# Edits to a minibinder against a 4,5-dioxygenase

The starting design is a 66-residue minibinder with three helices, the second and third of which lie against a 4,5-dioxygenase from Pseudomonadota. All structures, and all verdicts on whether an edit strengthens, weakens or preserves binding, are computed rather than measured.

Target sequence: MTQVKGYHAHVYYDAATRPIAERLRDTIVAKFAVEPGAFSDEPRGPHPISQFNVIFETPEFQNIVPWLMLNREGLNVLVHPLTESNYDDHSKLALWLGTPVPLRLDRLSGKLPESLLPTAQRA

Starting design: SLLLLVVQILLSMADKNSPVYKNLKRYYDRYIKYGDLDPEQKKVYEDVMQKFAKKLKAEIEAAAKQ

The two are predicted to dock like this:
């Protein structure tokens, strides 16, 4: 039985839509119990284009995910669980809102680093 | 740091039922709990706390005028 320790949502953008992403992150942190990530304007890890993430625990899934469906303003969003397999989290366990971004899955190995878990879930 | 001192003061003065208070306190408590945040996460939390602190200060000032 796969244990889920939380979720990430990744909001993808480009230079033209970065102002939208900025407003989305501001709104998300005001409305939901998340741990926000930085705007990564350059490729990072499996993410081949610009994005920011938010980390949230399971109870917020039912709140933030439906909100993103309605309010993402056309930006593509990856929602994934945090399991023992970082590869599976970004592949077979991924939920895409909008058009999937072609992730660099070959960059994923081993378990997710502790720093990417919700603070409440860290050892 | 000056930010953390300002946040502590604002949290002591504010209506604890305010959604802005609850958000600022949540991010402040997480910031303190981490100990050695990596620099990138530290900056993100500081930016978020600054935004909520500004809003909370405005709420406190508005309440004082009533």

The site centres on the end of a target helix and the loop that follows it. On binder helix 2, Asn23 hydrogen-bonds to the backbone of target Ala30, Arg26 rests on target Ala33, and Tyr27 and Arg30 bond to the backbone of target Val34. The binder loop residue Tyr34 reaches target Glu35, Thr119 and Arg122. On binder helix 3, Val44 covers target Pro36 to Ala38, and Phe52 covers target Val29 and Ala30. Binder Glu40 and Lys51 form salt bridges with target Arg44 and Asp26, respectively.

Each variant is compared with the reference, the best design up to that point, which is initially the starting design.

## Asparagine in place of Phe52

With asparagine in place of Phe52, the binder is predicted to be far inferior. The phenylalanine ring lies against target Val29 and Ala30, whereas the variant cannot be placed reliably on the target. A short polar amide is probably a poor partner for this nonpolar patch. The reference stands.

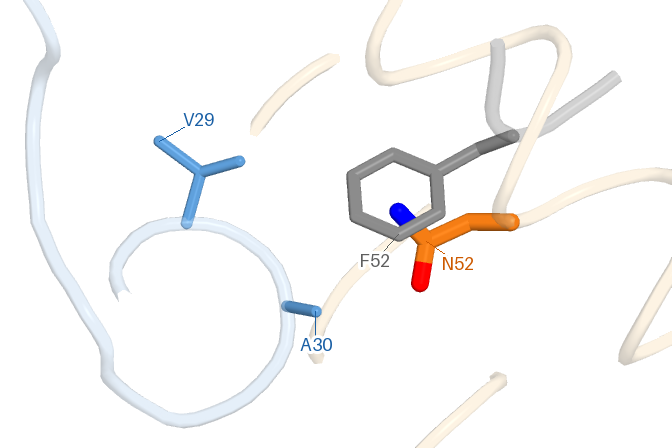
Asparagine in place of Phe52 beside target Val29 and Ala30, with the old side chain gray, the new one orange and target residues blue. Only one of the repeated predictions is pictured each time, with dashes for its possible hydrogen bonds; only those that persist from model to model count as bonds in the text.

## Isoleucine in place of Pro19

Predicted binding with isoleucine in place of Pro19 is essentially unchanged. Neither residue, near the start of helix 2, holds a contact with the target. Binder Tyr27 gains a hydrogen bond to the backbone of target Val29, and binder Tyr45 meets target Pro36, but without evident benefit. The edit is not kept.

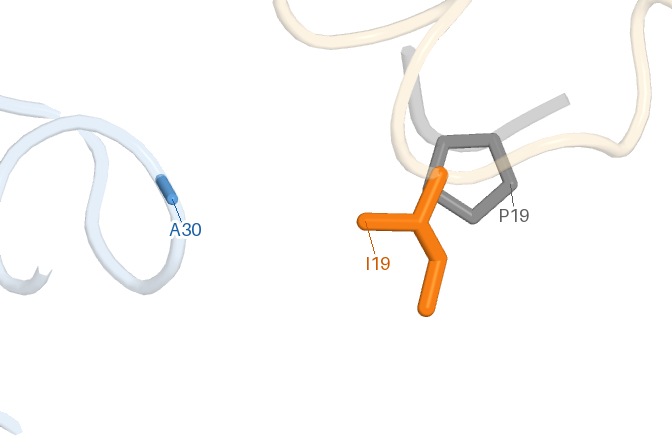
Isoleucine in place of Pro19, with target Ala30.

## Glutamine in place of Pro19

Of the reference and the variant with glutamine in place of Pro19, the better predicted binder is the variant. Like proline, glutamine makes no lasting target contact. However, binder Asn23 now lies against target Ala30, and binder Tyr27 both touches target Val29 and bonds to its backbone, suggesting that helix 2 seats more snugly. Gln19 is carried forward.

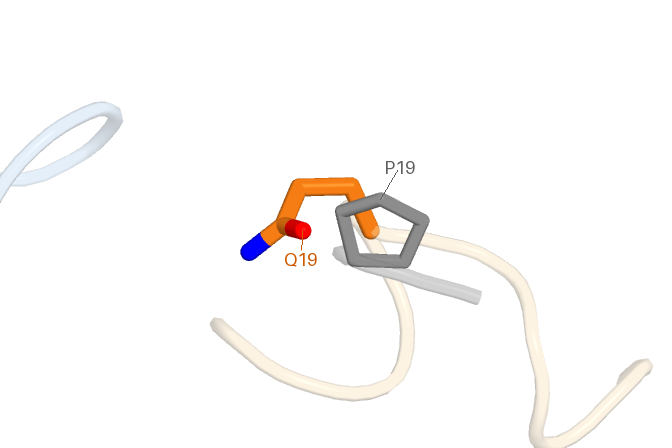
Glutamine in place of Pro19, with no target residue near enough to be drawn.

## Leucine in place of Phe52

With leucine in place of Phe52, the binder is expected to be superior. Leucine retains the contact with target Ala30, though not with Val29. Binder Arg30 moves from the backbone of target Val34 to target Thr119, near the like-charged Arg122, while binder Asn23 and Tyr34 cease to lean on target Ala30 and Thr119, respectively.

Given the result with asparagine, position 52 appears to need nonpolar character but not an aromatic ring. Leu52 joins the reference.

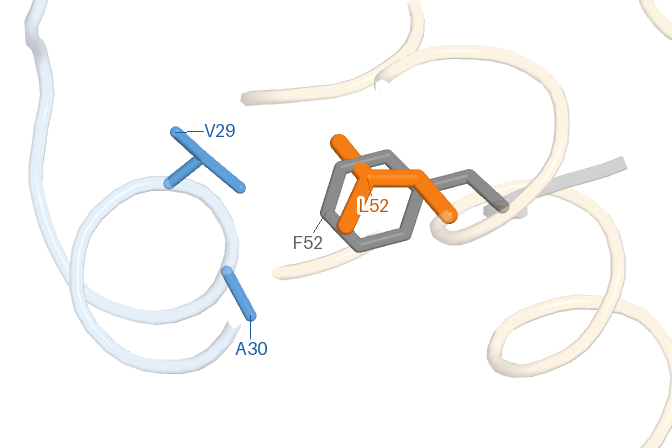
Leucine in place of Phe52, with target Val29 and Ala30.

## Tyrosine in place of Asn23

Computed binding with tyrosine in place of Asn23 is sharply reduced. The asparagine hydrogen-bonds to the backbone of target Val29 and Ala30, and without it no dependable bound arrangement emerges. A helix end exposes backbone carbonyls that suit a compact amide, and a bulky ring probably cannot engage them in the same way. Asn23 stays.

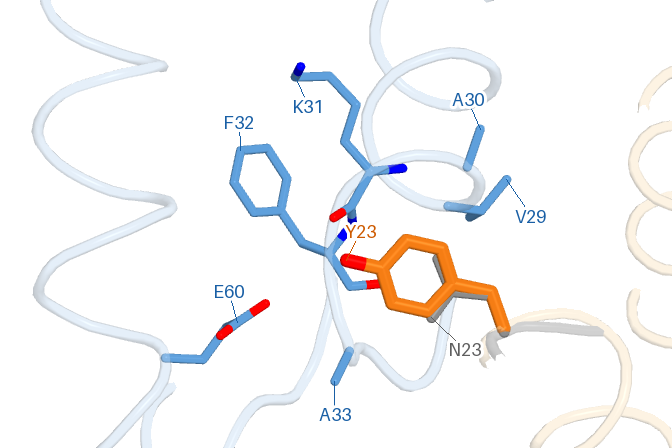
Tyrosine in place of Asn23, laid onto the reference pose, with target Val29 to Ala33 and Glu60.

## Leucine in place of Asp47

Between the reference and the variant with leucine in place of Asp47, the prediction strongly favors the reference. Neither side chain at this helix 3 position consistently touches the target, so the contacts do not explain the loss. Removing a negative charge near target Arg25 is one possible cause. Asp47 is retained.

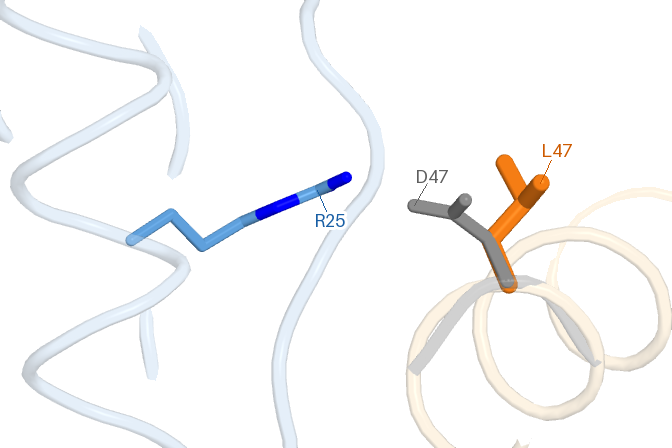
Leucine in place of Asp47, with target Arg25.

## Glutamine in place of Lys51

With glutamine in place of Lys51, the binder is modelled as inferior. Glutamine still lies against target Asp26 but, being neutral, cannot reproduce the lysine's salt bridge to it. Binder Leu52 gains contact with target Val29, which does not compensate. The charge pairing thus seems to matter beyond simple contact, and Lys51 stays.

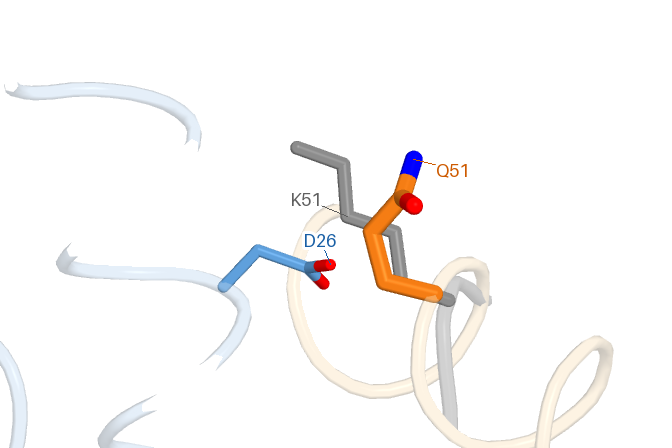
Glutamine in place of Lys51, with target Asp26.

## Alanine in place of Arg30

Predicted binding with alanine in place of Arg30 is reduced. Arginine extends from helix 2 to lie against target Thr119 and hydrogen-bond to it, whereas alanine holds no target contact. Binder Tyr34 regains its contact with that threonine. The long side chain is apparently worth having despite its closeness to the positive target Arg122, and the edit is dropped.

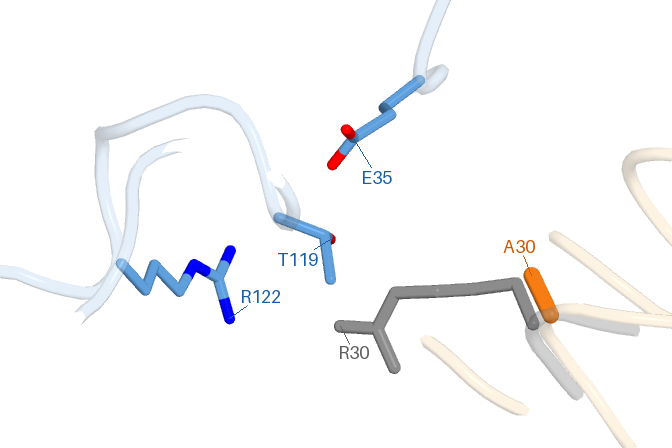
Alanine in place of Arg30, with target Glu35, Thr119 and Arg122.

## Tryptophan in place of Val48

Of the reference and the variant with tryptophan in place of Val48, the reference is by far the better predicted binder. Valine on helix 3 sits against target Val29, while the variant has no well-defined placement. The large indole probably cannot fit between the two helical surfaces without forcing them apart. Val48 is retained.

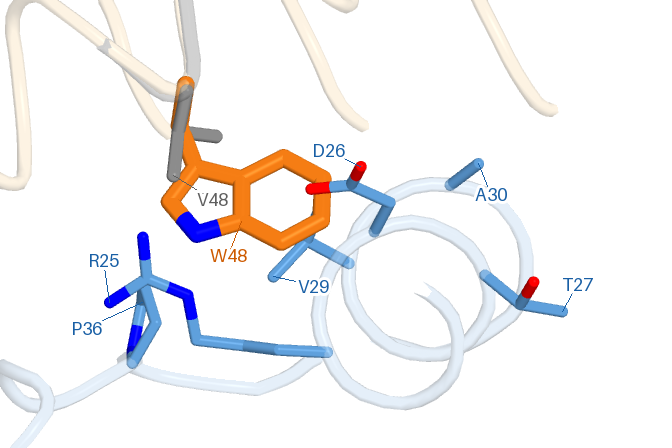
Tryptophan in place of Val48, laid onto the reference pose, with target Arg25, Asp26, Thr27, Val29, Ala30 and Pro36.

## Tryptophan in place of Gln19

With tryptophan in place of Gln19, the binder is expected to be much weaker. Glutamine only grazes target Ala30 and Lys31, yet replacing it leaves the docking uncertain. Since proline, isoleucine and glutamine are all accommodated here, the likely problem is excess bulk at the interface rim. Gln19 stays.

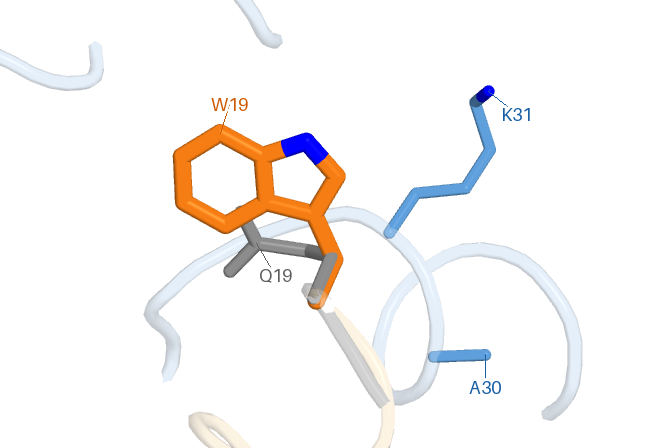
Tryptophan in place of Gln19, laid onto the reference pose, with target Ala30 and Lys31.

## Glycine in place of Tyr34

Computed binding with glycine in place of Tyr34 is improved. In the current reference, this loop tyrosine no longer holds the target contacts it had at the start, and glycine adds none. Elsewhere, binder Arg26 gains a hydrogen bond to the backbone of target Val34, and binder Leu52 reaches target Val29. A less bulky, more flexible loop may let the flanking helices settle onto the target. Gly34 is carried forward.

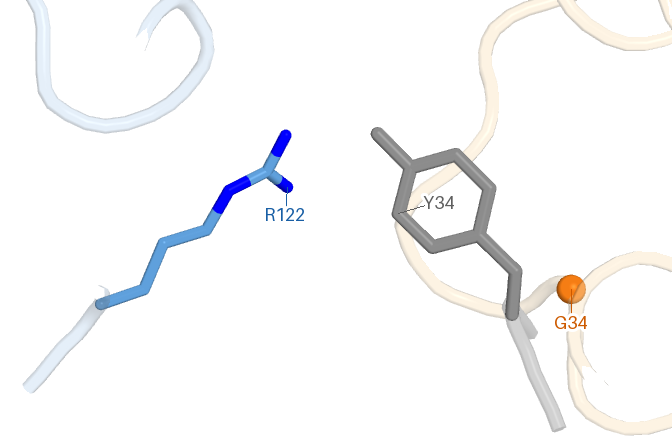
Glycine in place of Tyr34, with target Arg122.

## Valine in place of Ile9

Between the reference and the variant with valine in place of Ile9, neither is predicted to bind appreciably better. The position lies on helix 1, away from the target, and neither residue engages it. Losing a methylene group there seems to matter little. The reference is unchanged.

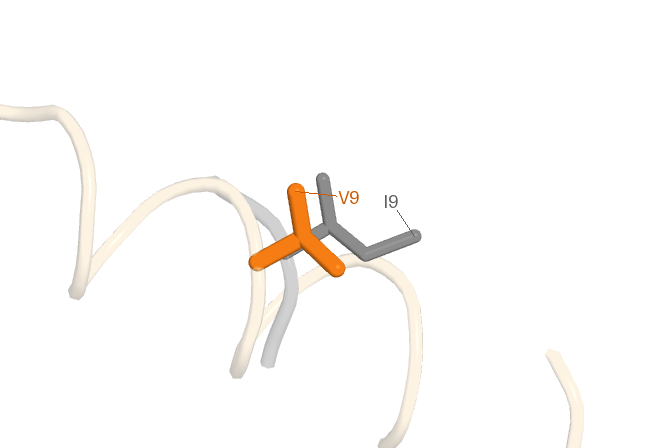
Valine in place of Ile9, with no target residue near enough to be drawn.

## Serine in place of Asp38

With serine in place of Asp38, the binder is predicted to be about equivalent. Neither residue, in the loop before helix 3, maintains a target contact. The salt bridge that binder Arg30 now makes with target Glu35 disappears at little apparent cost. Aspartate and serine can both cap the start of a helix, which may explain the tolerance. Asp38 stays.

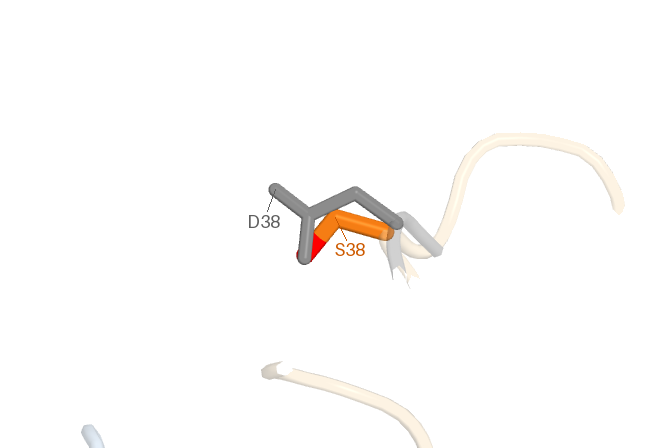
Serine in place of Asp38, with no target residue near enough to be drawn.

## Glutamine in place of Asn23

Modelled binding with glutamine in place of Asn23 is much the same. Asparagine bonds to the backbone of target Val29, Ala30 and Phe32; glutamine keeps the bonds to Val29 and Phe32 and rests against Ala30. Preserving the amide seems to preserve the position's role.

Other contacts trade off. Binder Tyr27 bonds to the backbone of target Val29, and binder Tyr45 takes over from Val48 against target Pro36. Meanwhile, binder Arg30 loses its bridge to target Glu35, and binder Leu52 leaves target Val29. The edit is not kept.

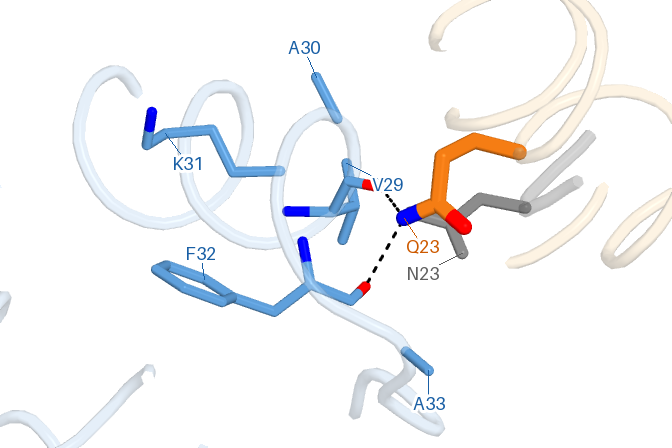
Glutamine in place of Asn23, with target Val29 to Ala33.

## Glutamate in place of Pro39 and leucine in place of Lys55

Of the reference and the variant with glutamate in place of Pro39 and leucine in place of Lys55, the better predicted binder is the variant. Position 39, at the start of helix 3, holds no target contact before or after. Farther along that helix, Lys55 lies against target Ala30, which leucine merely brushes. These contacts do not account for the gain, and neither edit can be credited alone. Both are carried forward.

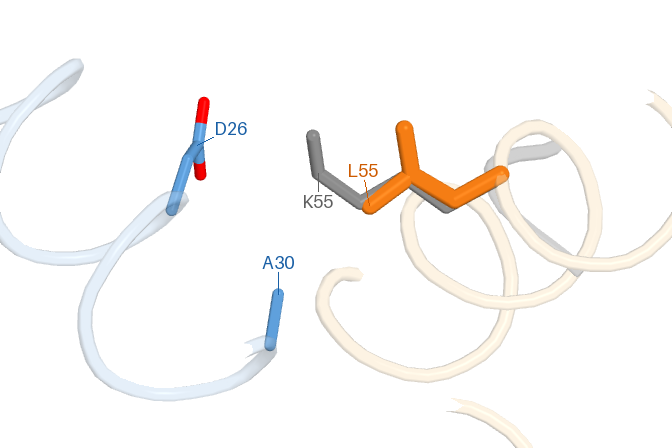
Leucine in place of Lys55, with target Asp26 and Ala30.

## Lysine in place of Arg30

With lysine in place of Arg30, the binder is expected to be roughly equivalent. Lysine preserves the salt bridge with target Glu35 and the packing against target Thr119. It gives up the hydrogen bond to that threonine but also avoids the close approach to target Arg122. Together with the alanine variant, this suggests that a long, positive side chain suffices. Arg30 remains.

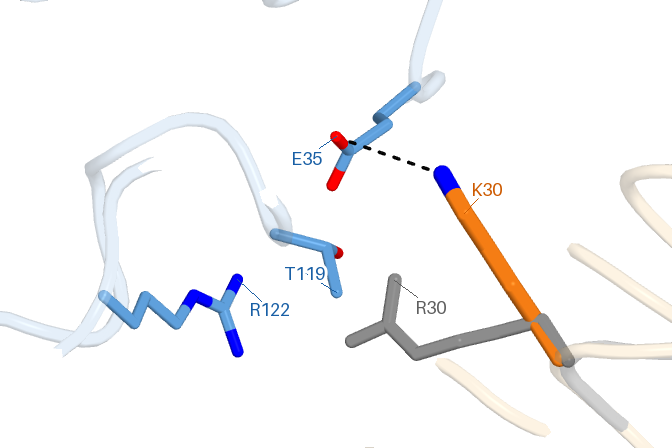
Lysine in place of Arg30, with target Glu35, Thr119 and Arg122.

## Phenylalanine in place of Asn23

Predicted binding with phenylalanine in place of Asn23 is reduced. The ring spreads over target Ala30 to Ala33 but cannot make the amide's hydrogen bonds to the backbone. Binder Tyr27 gains a backbone bond to target Val29, while binder Arg30 loses its bridge to target Glu35 and binder Leu52 leaves target Val29. Broader packing seems not to repay the lost polar contacts, and Asn23 stays.

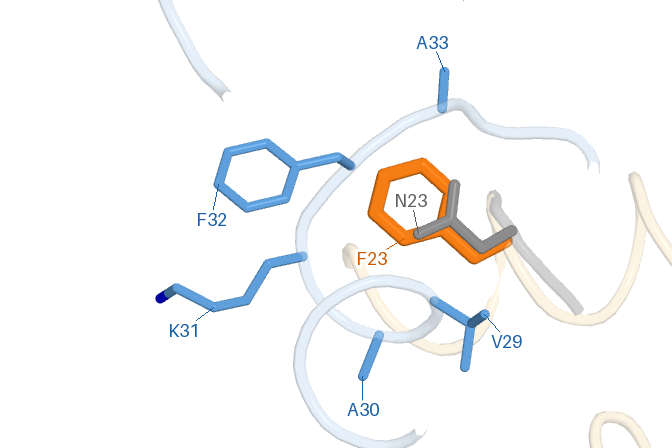
Phenylalanine in place of Asn23, with target Val29 to Ala33.

## Tyrosine in place of Asn23 and lysine in place of Arg26

Between the reference and the variant with tyrosine in place of Asn23 and lysine in place of Arg26, the reference is predicted to bind far better. In it, Asn23 bonds to the target backbone and Arg26 rests on target Ala33; the variant yields no trustworthy complex. Tyrosine alone has a similar effect in an earlier reference and is the likely cause, although the lysine's contribution is not isolated. Neither edit is kept.

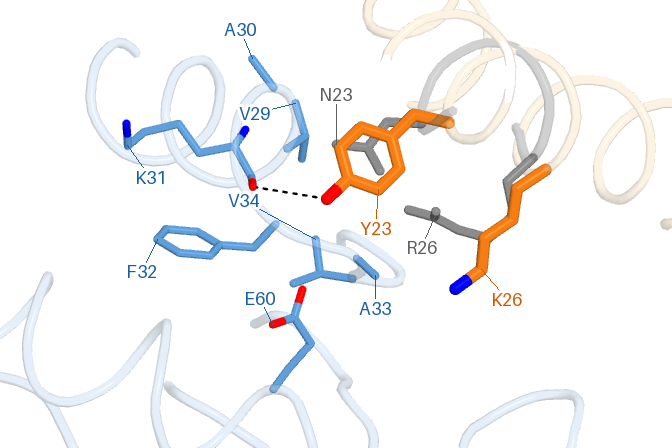
Tyrosine in place of Asn23 and lysine in place of Arg26, laid onto the reference pose, with target Val29 to Val34 and Glu60.

## The final design

The best design overall carries Gln19, Gly34, Glu39, Leu52 and Leu55. It is predicted to bind far better than the starting design, and its interface is modelled with confidence.

Final design: SLLLLVVQILLSMADKNSQVYKNLKRYYDRYIKGGDLDEEQKKVYEDVMQKLAKLLKAEIEAAAKQ

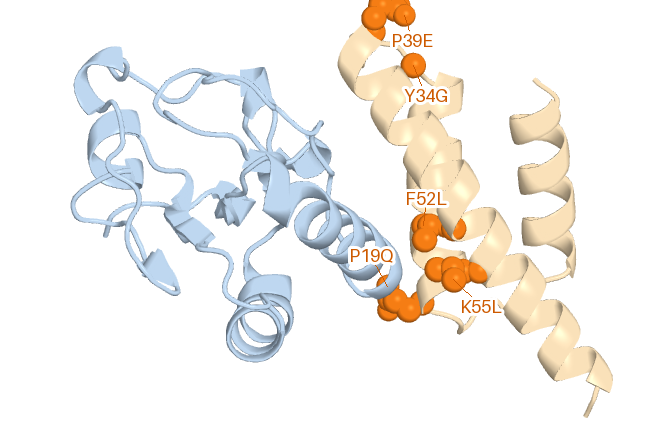
The final complex, with the target pale blue, the binder pale orange and side chains that differ from the start as orange spheres.

## What the target wants from a binder

The predictions favor moderately sized nonpolar side chains against target Val29 and Ala30, supplied by binder Val48 and Leu52. Binder Val44, Tyr27 and Arg26 extend the packing along the target loop, and Tyr27 also bonds to the backbone of target Val34, though none of these is edited alone. At binder position 23, the preference is for an amide, asparagine or glutamine, that can bond to the backbone where the target helix ends.

Around this centre, the predictions favor complementary charge: lysine at binder position 51 for target Asp26, and arginine or lysine at position 30 for target Glu35 and Thr119. In the final complex, binder Asp47 pairs with target Arg25, which may explain the cost of replacing it. Binder Asp36 and Glu40 pair with target Arg122 and Arg44, respectively, but their importance is untested.

The predictions disfavor aromatic rings at binder position 23, tryptophan at 19 or 48, a small polar residue at 52, and loss of the charged side chains at 30, 47 and 51. They also reward glutamine at 19 and glycine at 34, which have little or no target contact and may help by letting the neighbouring interface residues fit more closely.